Designing a minibinder against a Shewanella MobA-like protein

How can a small helical protein cover exposed hydrophobic side chains while also satisfying the charges around them? This site on the MobA-like NTP transferase domain-containing protein from Shewanella poses that problem, with acidic residues on one flank and basic residues on the other. Every structure and outcome here is computed, and no binding has been measured.

Target sequence: MTPPLIVLMAAGQSRRFNGVKLAQAIDDIGTPLLLDSYRKLKGFSDELGAELVVILGAHADLLASVLPDDAKLIYNSQWQQGMSSSVKAAVDHAQEVGAESLMISLADQVALQPEHFHSLIKARCQPNTRVCGFYLGSLSVPAIFHRDDYPQLLKLSGDRGAKPVLNDLYKSGNIIVIEMESASFDIDTRDELKDWLAACPSNKALTQQDS

Starting binder, 66 residues: SLEEMEKQLILMKWQYRKLLRPIADVEAGEYPGNNDPEEYARFIAGAAEAKAEIEAFKEEIRRAQQ

Folding the sequences together gives this model.
Amino acid sequence: MTPPLIVLMAAGQSRRFNGVKLAQAIDDIGTPLLLDSYRKLKGFSDELGAELVVILGAHADLLASVLPDDAKLIYNSQWQQGMSSSVKAAVDHAQEVGAESLMISLADQVALQPEHFHSLIKARCQPNTRVCGFYLGSLSVPAIFHRDDYPQLLKLSGDRGAKPVLNDLYKSGNIIVIEMESASFDIDTRDELKDWLAACPSNKALTQQDS
Amino acid sequence: SLEEMEKQLILMKWQYRKLLRPIADVEAGEYPGNNDPEEYARFIAGAAEAKAEIEAFKEEIRRAQQ
């Protein structure tokens, strides 16, 4: 089964953080949040033989500087229009490279580990299987879409991201849902960064049961 | 250990706060998701459950301190 194109979303402006959240250290050795998220996905993508790209927007020069020189980057010049424009940039690239499936993940979900991404892949029973996370009462990323979803993803607008497409797939019975509590820990504020550093000072995986 | 319990409490409170924001956004008419009453109901129920779990876990911490 062909692996998905993997896209790490890093285009947001960090309005509630008062600073550039993806450049902030998330452990005691000073690892930037974006670099940490990138490394977890890069290890996963290499195991699959999958392409990984990072979509930048706000603060793109600074954020590019925290990533390895060989990271594949896409600049979304429409990032100010909201998350939907970054989803469209991901789909545009998926179409350019002929990807049959597309995985979208957010860089601010600090508690995600490779095992969570593997759980999405393990749930794929057919090439067109869609999979998403479920946490805090909502369907959300990380998620795997099929190319049949690209037209709907391209029609999105505003800050909703891919959620309307996930909800439609769920209502039609066309998506597998993975409970993924770890994805609920996204850093949006400096208080949340402080909470992460207090709870996980060595950048260790959360002790959550995955049975 | 008591230290690990306190770290877990931090994470439980974080998840609770993550539910409060979409509730406030829906009630203000500013939620970017769809206007799905089932989703709102899940946020409300989830927040109530999370708060109850926090209070129960605080009691476990208090007992461990004795």
């Amino acid at each position: 089964m062909t692996p998905p194109l993997i896209v790490l979303m890093a285009a947001g402006q960090s309005r509630r953080f008062n600073g550039v959240k993806l450049a902030q250290a998330i452990d005691d050795i000073g690892t930037p949040l974006l670099l940490d998220s990138y490394r977890k996905l890069k290890g996963f993508s290499d195991e699959l033989g999958a392409e990984l790209v990072v979509i930048l927007g706000a603060h793109a020069d600074l954020l590019a500087s925290v990533l390895p020189d060989d990271a594949k980057l896409i600049y979304n010049s429409q990032w100010q229009q909201g998350m939907s424009s970054s989803v469209k940039a991901a789909v545009d690239h998926a179409q350019e490279v002929g990807a049959e499936s597309l995985m979208i993940s957010l860089a601010d979900q600090v508690a995600l580990q490779p095992e969570h991404f593997h759980s999405l892949i393990k749930a794929r029973c057919q090439p067109n299987t869609r999979v998403c996370g479920f946490y805090l009462g909502s369907l959300s990323v990380p998620a795997i879409f099929h190319r049949d979803d690209y037209p709907q993803l391209l029609k999105l607008s505003g800050d909703r991201g891919a959620k309307p497409v996930l909800n439609d797939l769920y209502k039609s019975g066309n998506i597998i849902v993975i409970e993924m509590e770890s994805a609920s820990f996204d850093i949006d504020t400096r208080d949340e960064l402080k909470d992460w550093l207090a709870a996980c000072p060595s950048n260790k995986a959360l002790t959550q049961q995955d049975s | 250990s008591l230290e690990e319990m306190e770290k877990q409490l931090i994470l439980m409170k974080w998840q609770y706060r993550k539910l409060l924001r979409p509730i406030a956004d829906v009630e203000a008419g500013e939620y970017p998701g769809n206007n799905d009453p089932e989703e709102y109901a899940r946020f409300i129920a989830g927040a109530a459950e999370a708060k109850a779990e926090i209070e129960a876990f605080k009691e476990e911490i208090r007992r461990a301190q004795q």

On the binder's first helix, Leu11, Trp14 and Gln15 gather around target Phe185, while Arg17 and Lys18 pair with target carboxylates. The binder's loop and second helix reach toward target Gly137, Ser138, Arg160 and Lys163. Each round makes substitutions in the best design so far.

Round 1. Were the binder to change Asn34 to Phe and Arg42 to Lys, the predicted result would be weaker binding. Neither new side chain holds a steady contact. Arg42's hydrogen bond to the backbone of target Gly137 disappears, as do binder Glu39's links to target Ser138 and Lys163.

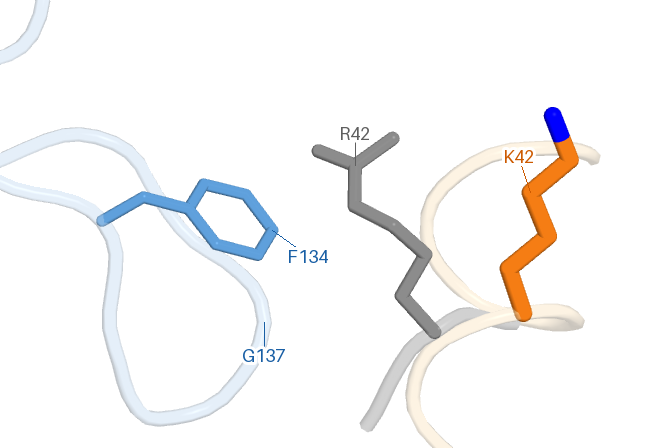
Arg42 to Lys near target Phe134 and Gly137, with the old side chain gray, the new one orange and target residues blue. Dashes in these pictures mark polar contacts in a single prediction; a bond that most other predictions lack is treated as absent in the text.

Round 2. The variant with Leu11 to Val and Arg21 to Met is predicted to associate far less readily. Leu11 had rested against target Phe185, Ala199 and Leu206, and Arg21 against target Arg16. The variant cannot be placed reliably, so there are no new contacts to interpret.

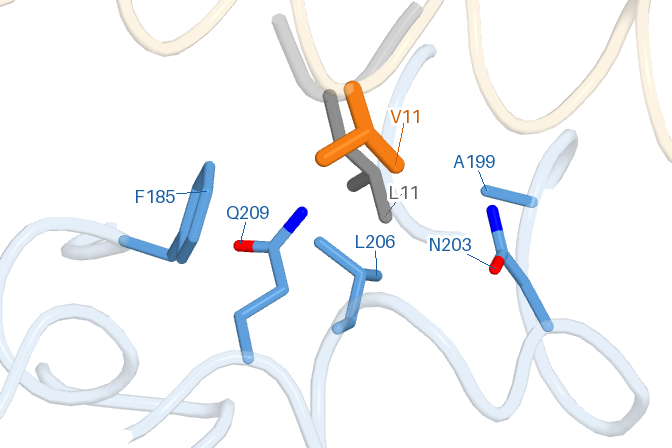
Leu11 to Val, with target Phe185, Ala199 and Leu206.

Round 3. With Lys7 to Arg, Pro22 to Lys and Asn34 to Asp, the modelled binder holds the target far more firmly. Arg7 reaches target Pro201 as well as Ala199, Lys22 meets target Leu136, and Asp34 forms a salt bridge with target Arg160. Removing proline may also steady the helix. The contributions cannot be separated, and all three substitutions are carried forward.

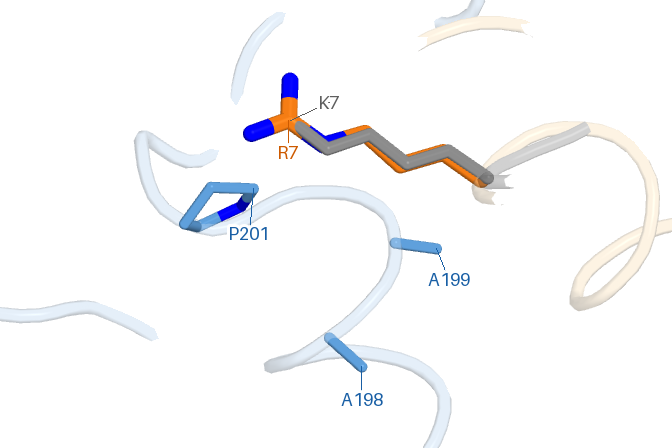
Lys7 to Arg, with target Ala198, Ala199 and Pro201.

Round 4. Leu19 to Phe and Asp34 to Leu make little difference to predicted complex formation and are not kept. Phe19 touches target Leu136 as leucine did. Leu34 trades the salt bridge for contact with target Asn167, perhaps offset by a new bridge between binder Asp25 and target Arg16.

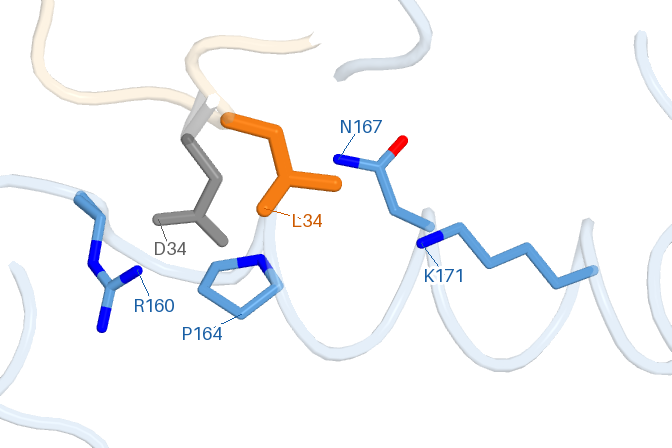
Asp34 to Leu, with target Arg160 and Asn167.

Round 5. Arg17 to Ala with Arg21 to Tyr is computed to underperform the best design so far. Tyr21 removes a positive charge beside target Arg16, but Ala17 gives up the salt bridge to target Asp195. The lost attraction may outweigh the relief from repulsion.

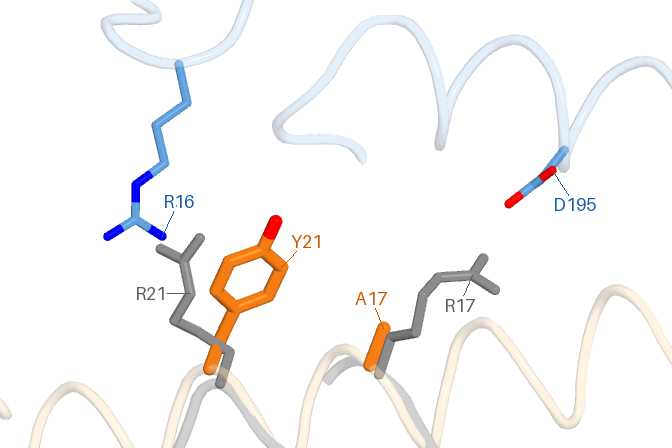
Arg21 to Tyr and Arg17 to Ala, with target Arg16 and Asp195.

Round 6. For Lys13 to Glu and Pro32 to Asp, we would expect stronger binding, and both are kept. Position 13 makes no steady contact before or after, and Asp32 only grazes the target where proline lay against target Arg160. Target Lys163 gains a hydrogen bond from binder Tyr31 but loses its salt bridge to binder Glu39. These contacts do not clearly explain the gain.

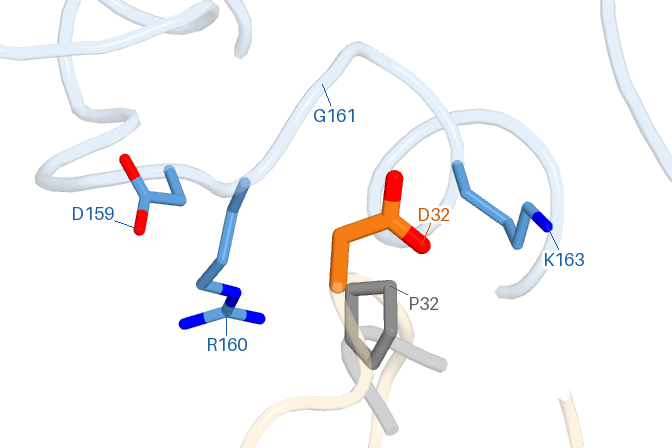
Pro32 to Asp, with target Asp159, Arg160 and Lys163.

Round 7. Changing Ile10 to Asn and Tyr31 to His would bring a large predicted loss of binding. Ile10 fitted against target Asp195, Ala198 and Ala199, whereas polar Asn10 merely brushes the alanines. His31, shorter than tyrosine and lacking its hydroxyl, loses the hydrogen bonds to target Ser138 and Lys163.

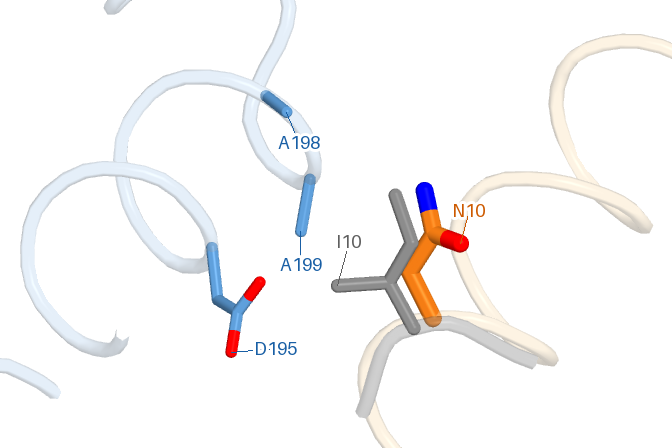
Ile10 to Asn, with target Asp195, Ala198 and Ala199.

Round 8. A binder carrying Gln15 to Ile, Asp34 to Ser and Arg42 to Trp is expected to associate less readily. Each position loses polar bonds: 15 to target Glu181 and Ser184, 34 to target Arg160 and Asn167, and 42 to target Gly137. The packing offered by Ile15 and Trp42 apparently cannot compensate.

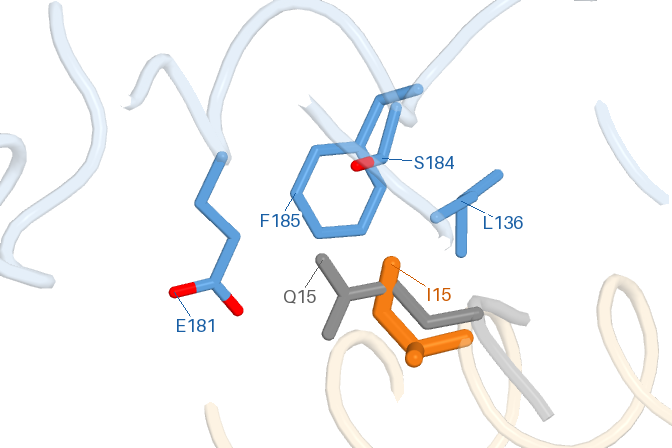
Gln15 to Ile, with target Leu136, Glu181, Ser184 and Phe185.

Round 9. With Leu11 to Gln and Gly33 to Glu, the predicted grip loosens. Gln11 still meets target Phe185 but leaves Ala199 and Leu206, nonpolar neighbours that probably suit an amide poorly. In the binder's loop, Glu33 finds no lasting partner.

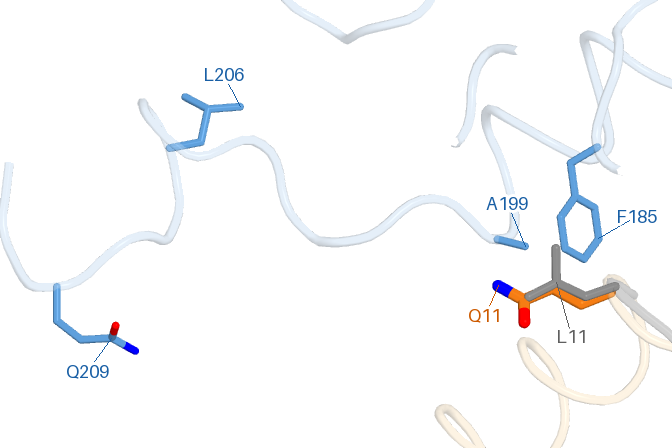
Leu11 to Gln, with target Phe185, Ala199 and Leu206.

Round 10. Trp14 to Phe and Arg17 to Lys leave computed complex formation about the same and are not adopted. The smaller ring retains target Phe185, Ile187 and Glu192 but loses Asp195 and Trp196, and Lys17 forms no salt bridge. Binder Leu11 now reaches target Trp196, which may compensate.

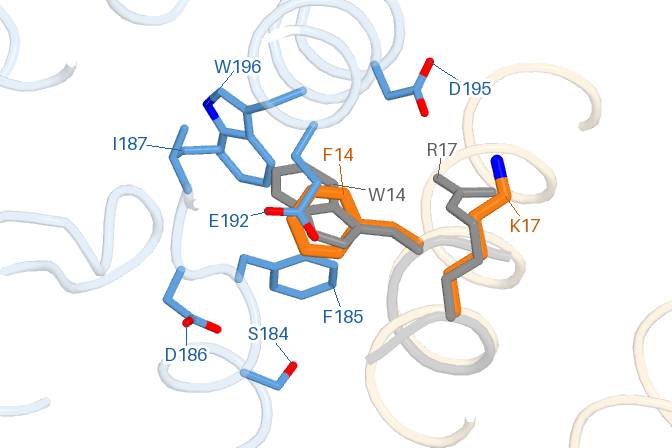
Trp14 to Phe and Arg17 to Lys, with target Phe185, Ile187, Asp195 and Trp196.

Round 11. Lys22 to Leu with Asp34 to Glu roughly matches the best design so far in predicted binding, without replacing it. Leu22 stays against target Leu136 and removes a like charge near target Lys163. Glu34 loses the bonds to target Arg160 and Asn167, settling against target Pro164 near acidic Asp168. The effects may cancel.

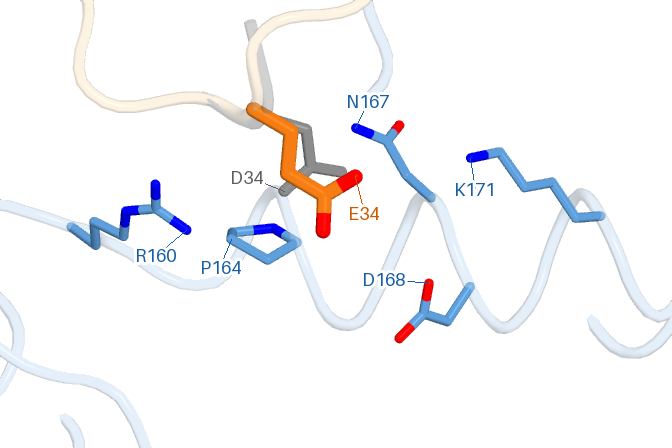
Asp34 to Glu, with target Arg160, Pro164 and Asp168.

Round 12. For Leu11 to Ile, Arg17 to Met and Asp32 to Ala, we would expect far weaker binding. Ile11 is still hydrophobic, but it branches closer to the backbone and misses target Leu206. Neutral Met17 loses the bridge to target Asp195. Ala32 gains a backbone hydrogen bond to target Arg160, seemingly too little in return.

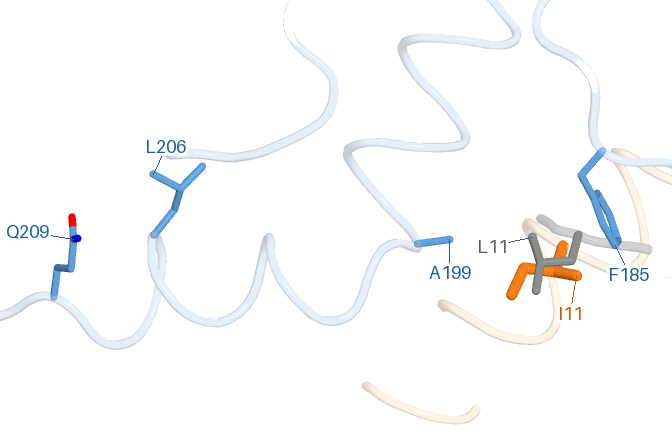
Leu11 to Ile, with target Phe185, Ala199 and Leu206.

Round 13. Were Leu11 changed to Ser and Asp34 to Glu, predicted binding would decline. Small, polar Ser11 keeps only target Phe185. Glu34 again leaves target Arg160 and approaches Asp168, although this time it also forms a salt bridge with target Lys171.

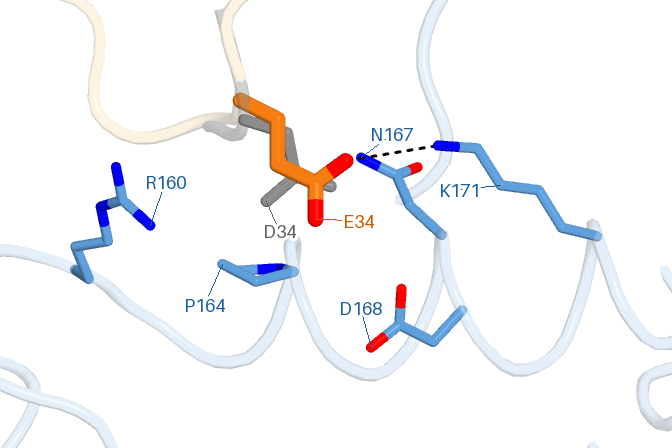
Asp34 to Glu, with target Pro164, Asp168 and Lys171.

Round 14. The variant with Arg7 to Phe and Trp14 to Tyr is modelled as associating far less readily. Phe7 only skims target Ala199, where arginine had rested. Tyr14 hydrogen-bonds to the backbone of target Asp186 but loses Ile187, Asp195 and Trp196. Since Phe14 retained target Ile187, the hydroxyl may be pulling the ring out of place, though either substitution could be responsible.

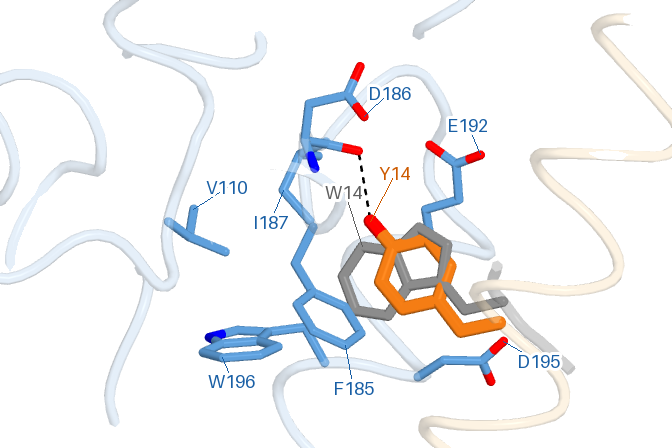
Trp14 to Tyr, with target Phe185, Asp186 and Ile187.

Round 15. With Arg7 to Val, Ile10 to Phe and Arg21 to Ala, the binder is predicted to hold much less firmly. Val7 hardly reaches the target, Phe10 loses target Ala198, and Ala21 has no steady contact. Binder Leu11 and Trp14 also lose target Ala199 and Asp195 respectively, suggesting a less well seated helix.

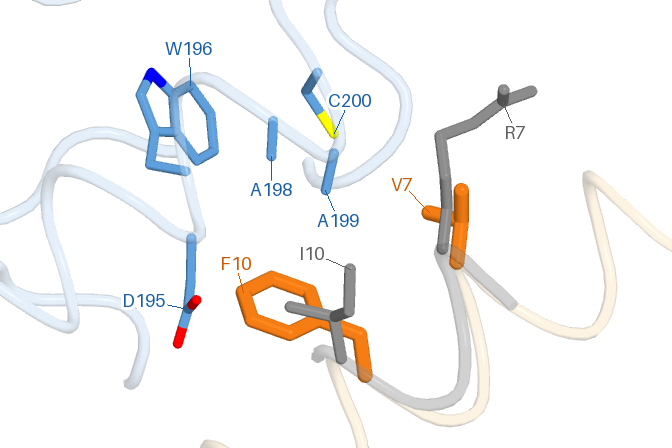
Ile10 to Phe and Arg7 to Val, with target Asp195, Ala198 and Ala199.

Round 16. Asp32 to Ile and Asp34 to Asn have little predicted effect on complex formation and are set aside. The salt bridge to target Arg160 goes, but Ile32 meets target Asp159 and Asn34 lies against target Lys163 and Asn167. A new backbone hydrogen bond from binder Gly33 to target Arg160 may help balance the exchange.

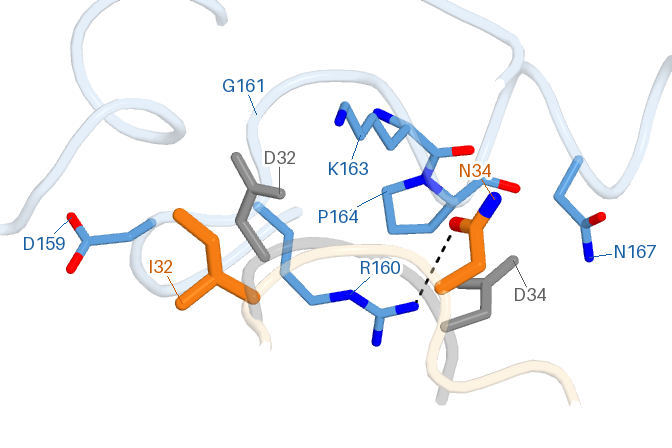
Asp34 to Asn and Asp32 to Ile, with target Asp159, Arg160, Lys163 and Asn167.

Round 17. Gln15 to Ser with Asp34 to Leu falls short of the best design so far in predicted binding. Ser15 loses the hydrogen bonds to target Glu181 and Ser184, and binder positions 15, 18 and 22 lose target Leu136. Leu34 swaps its polar bonds for packing along target Asn167, Tyr170 and Lys171. Its tolerance in round 4 hints at position 15, but neither substitution is tested alone.

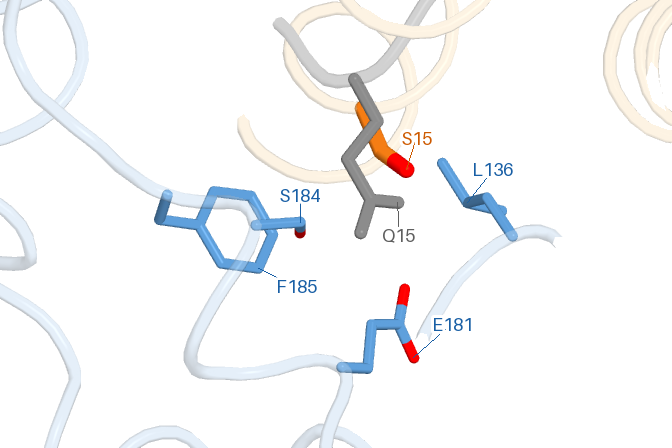
Gln15 to Ser, with target Leu136, Glu181, Ser184 and Phe185.

The best design overall comes from round 6 and is predicted to bind far better than the start. It carries Lys7 to Arg, Lys13 to Glu, Pro22 to Lys, Pro32 to Asp and Asn34 to Asp.

Final sequence: SLEEMERQLILMEWQYRKLLRKIADVEAGEYDGDNDPEEYARFIAGAAEAKAEIEAFKEEIRRAQQ

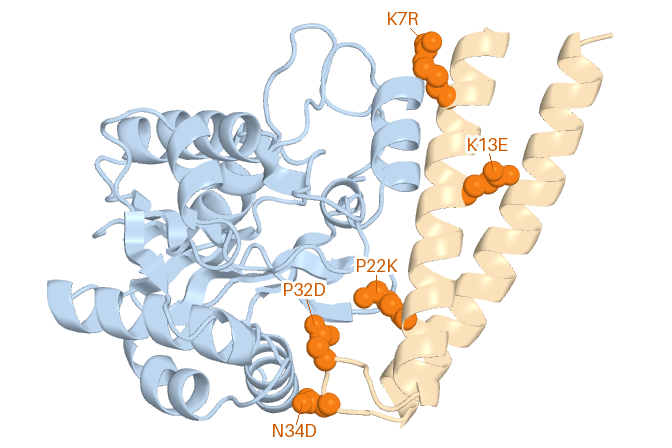
The final complex, with the target pale blue, the binder pale orange and side chains that differ from the start as orange spheres.

Because substitutions always come in groups, preferences at single positions are inferences. The predictions favor a closely fitted nonpolar face on the binder's first helix: Ile10 against target Ala198 and Ala199, Leu11 spanning target Phe185 and Leu206, and Trp or Phe at 14 reaching target Ile187. Around it, they favor Gln15 hydrogen-bonding to target Glu181 and Ser184, and a positive residue at 17 near target Asp195. Binder Lys18, never varied, pairs with target Asp186, Asp188 and Glu192.

Toward the basic flank, the predictions favor keeping the hydrogen bonds of binder Tyr31 and Arg42. Aspartates suit binder positions 32 and 34, though both tolerate some alternatives, and either Lys or Leu at 22 can cover target Leu136. The changes to avoid are those seen only in variants predicted to be weaker, especially replacing Leu11, even with isoleucine, putting Asn or Phe at 10 or Tyr at 14, neutralizing 17, and giving up the hydrogen-bonding side chains at 15, 31 or 42.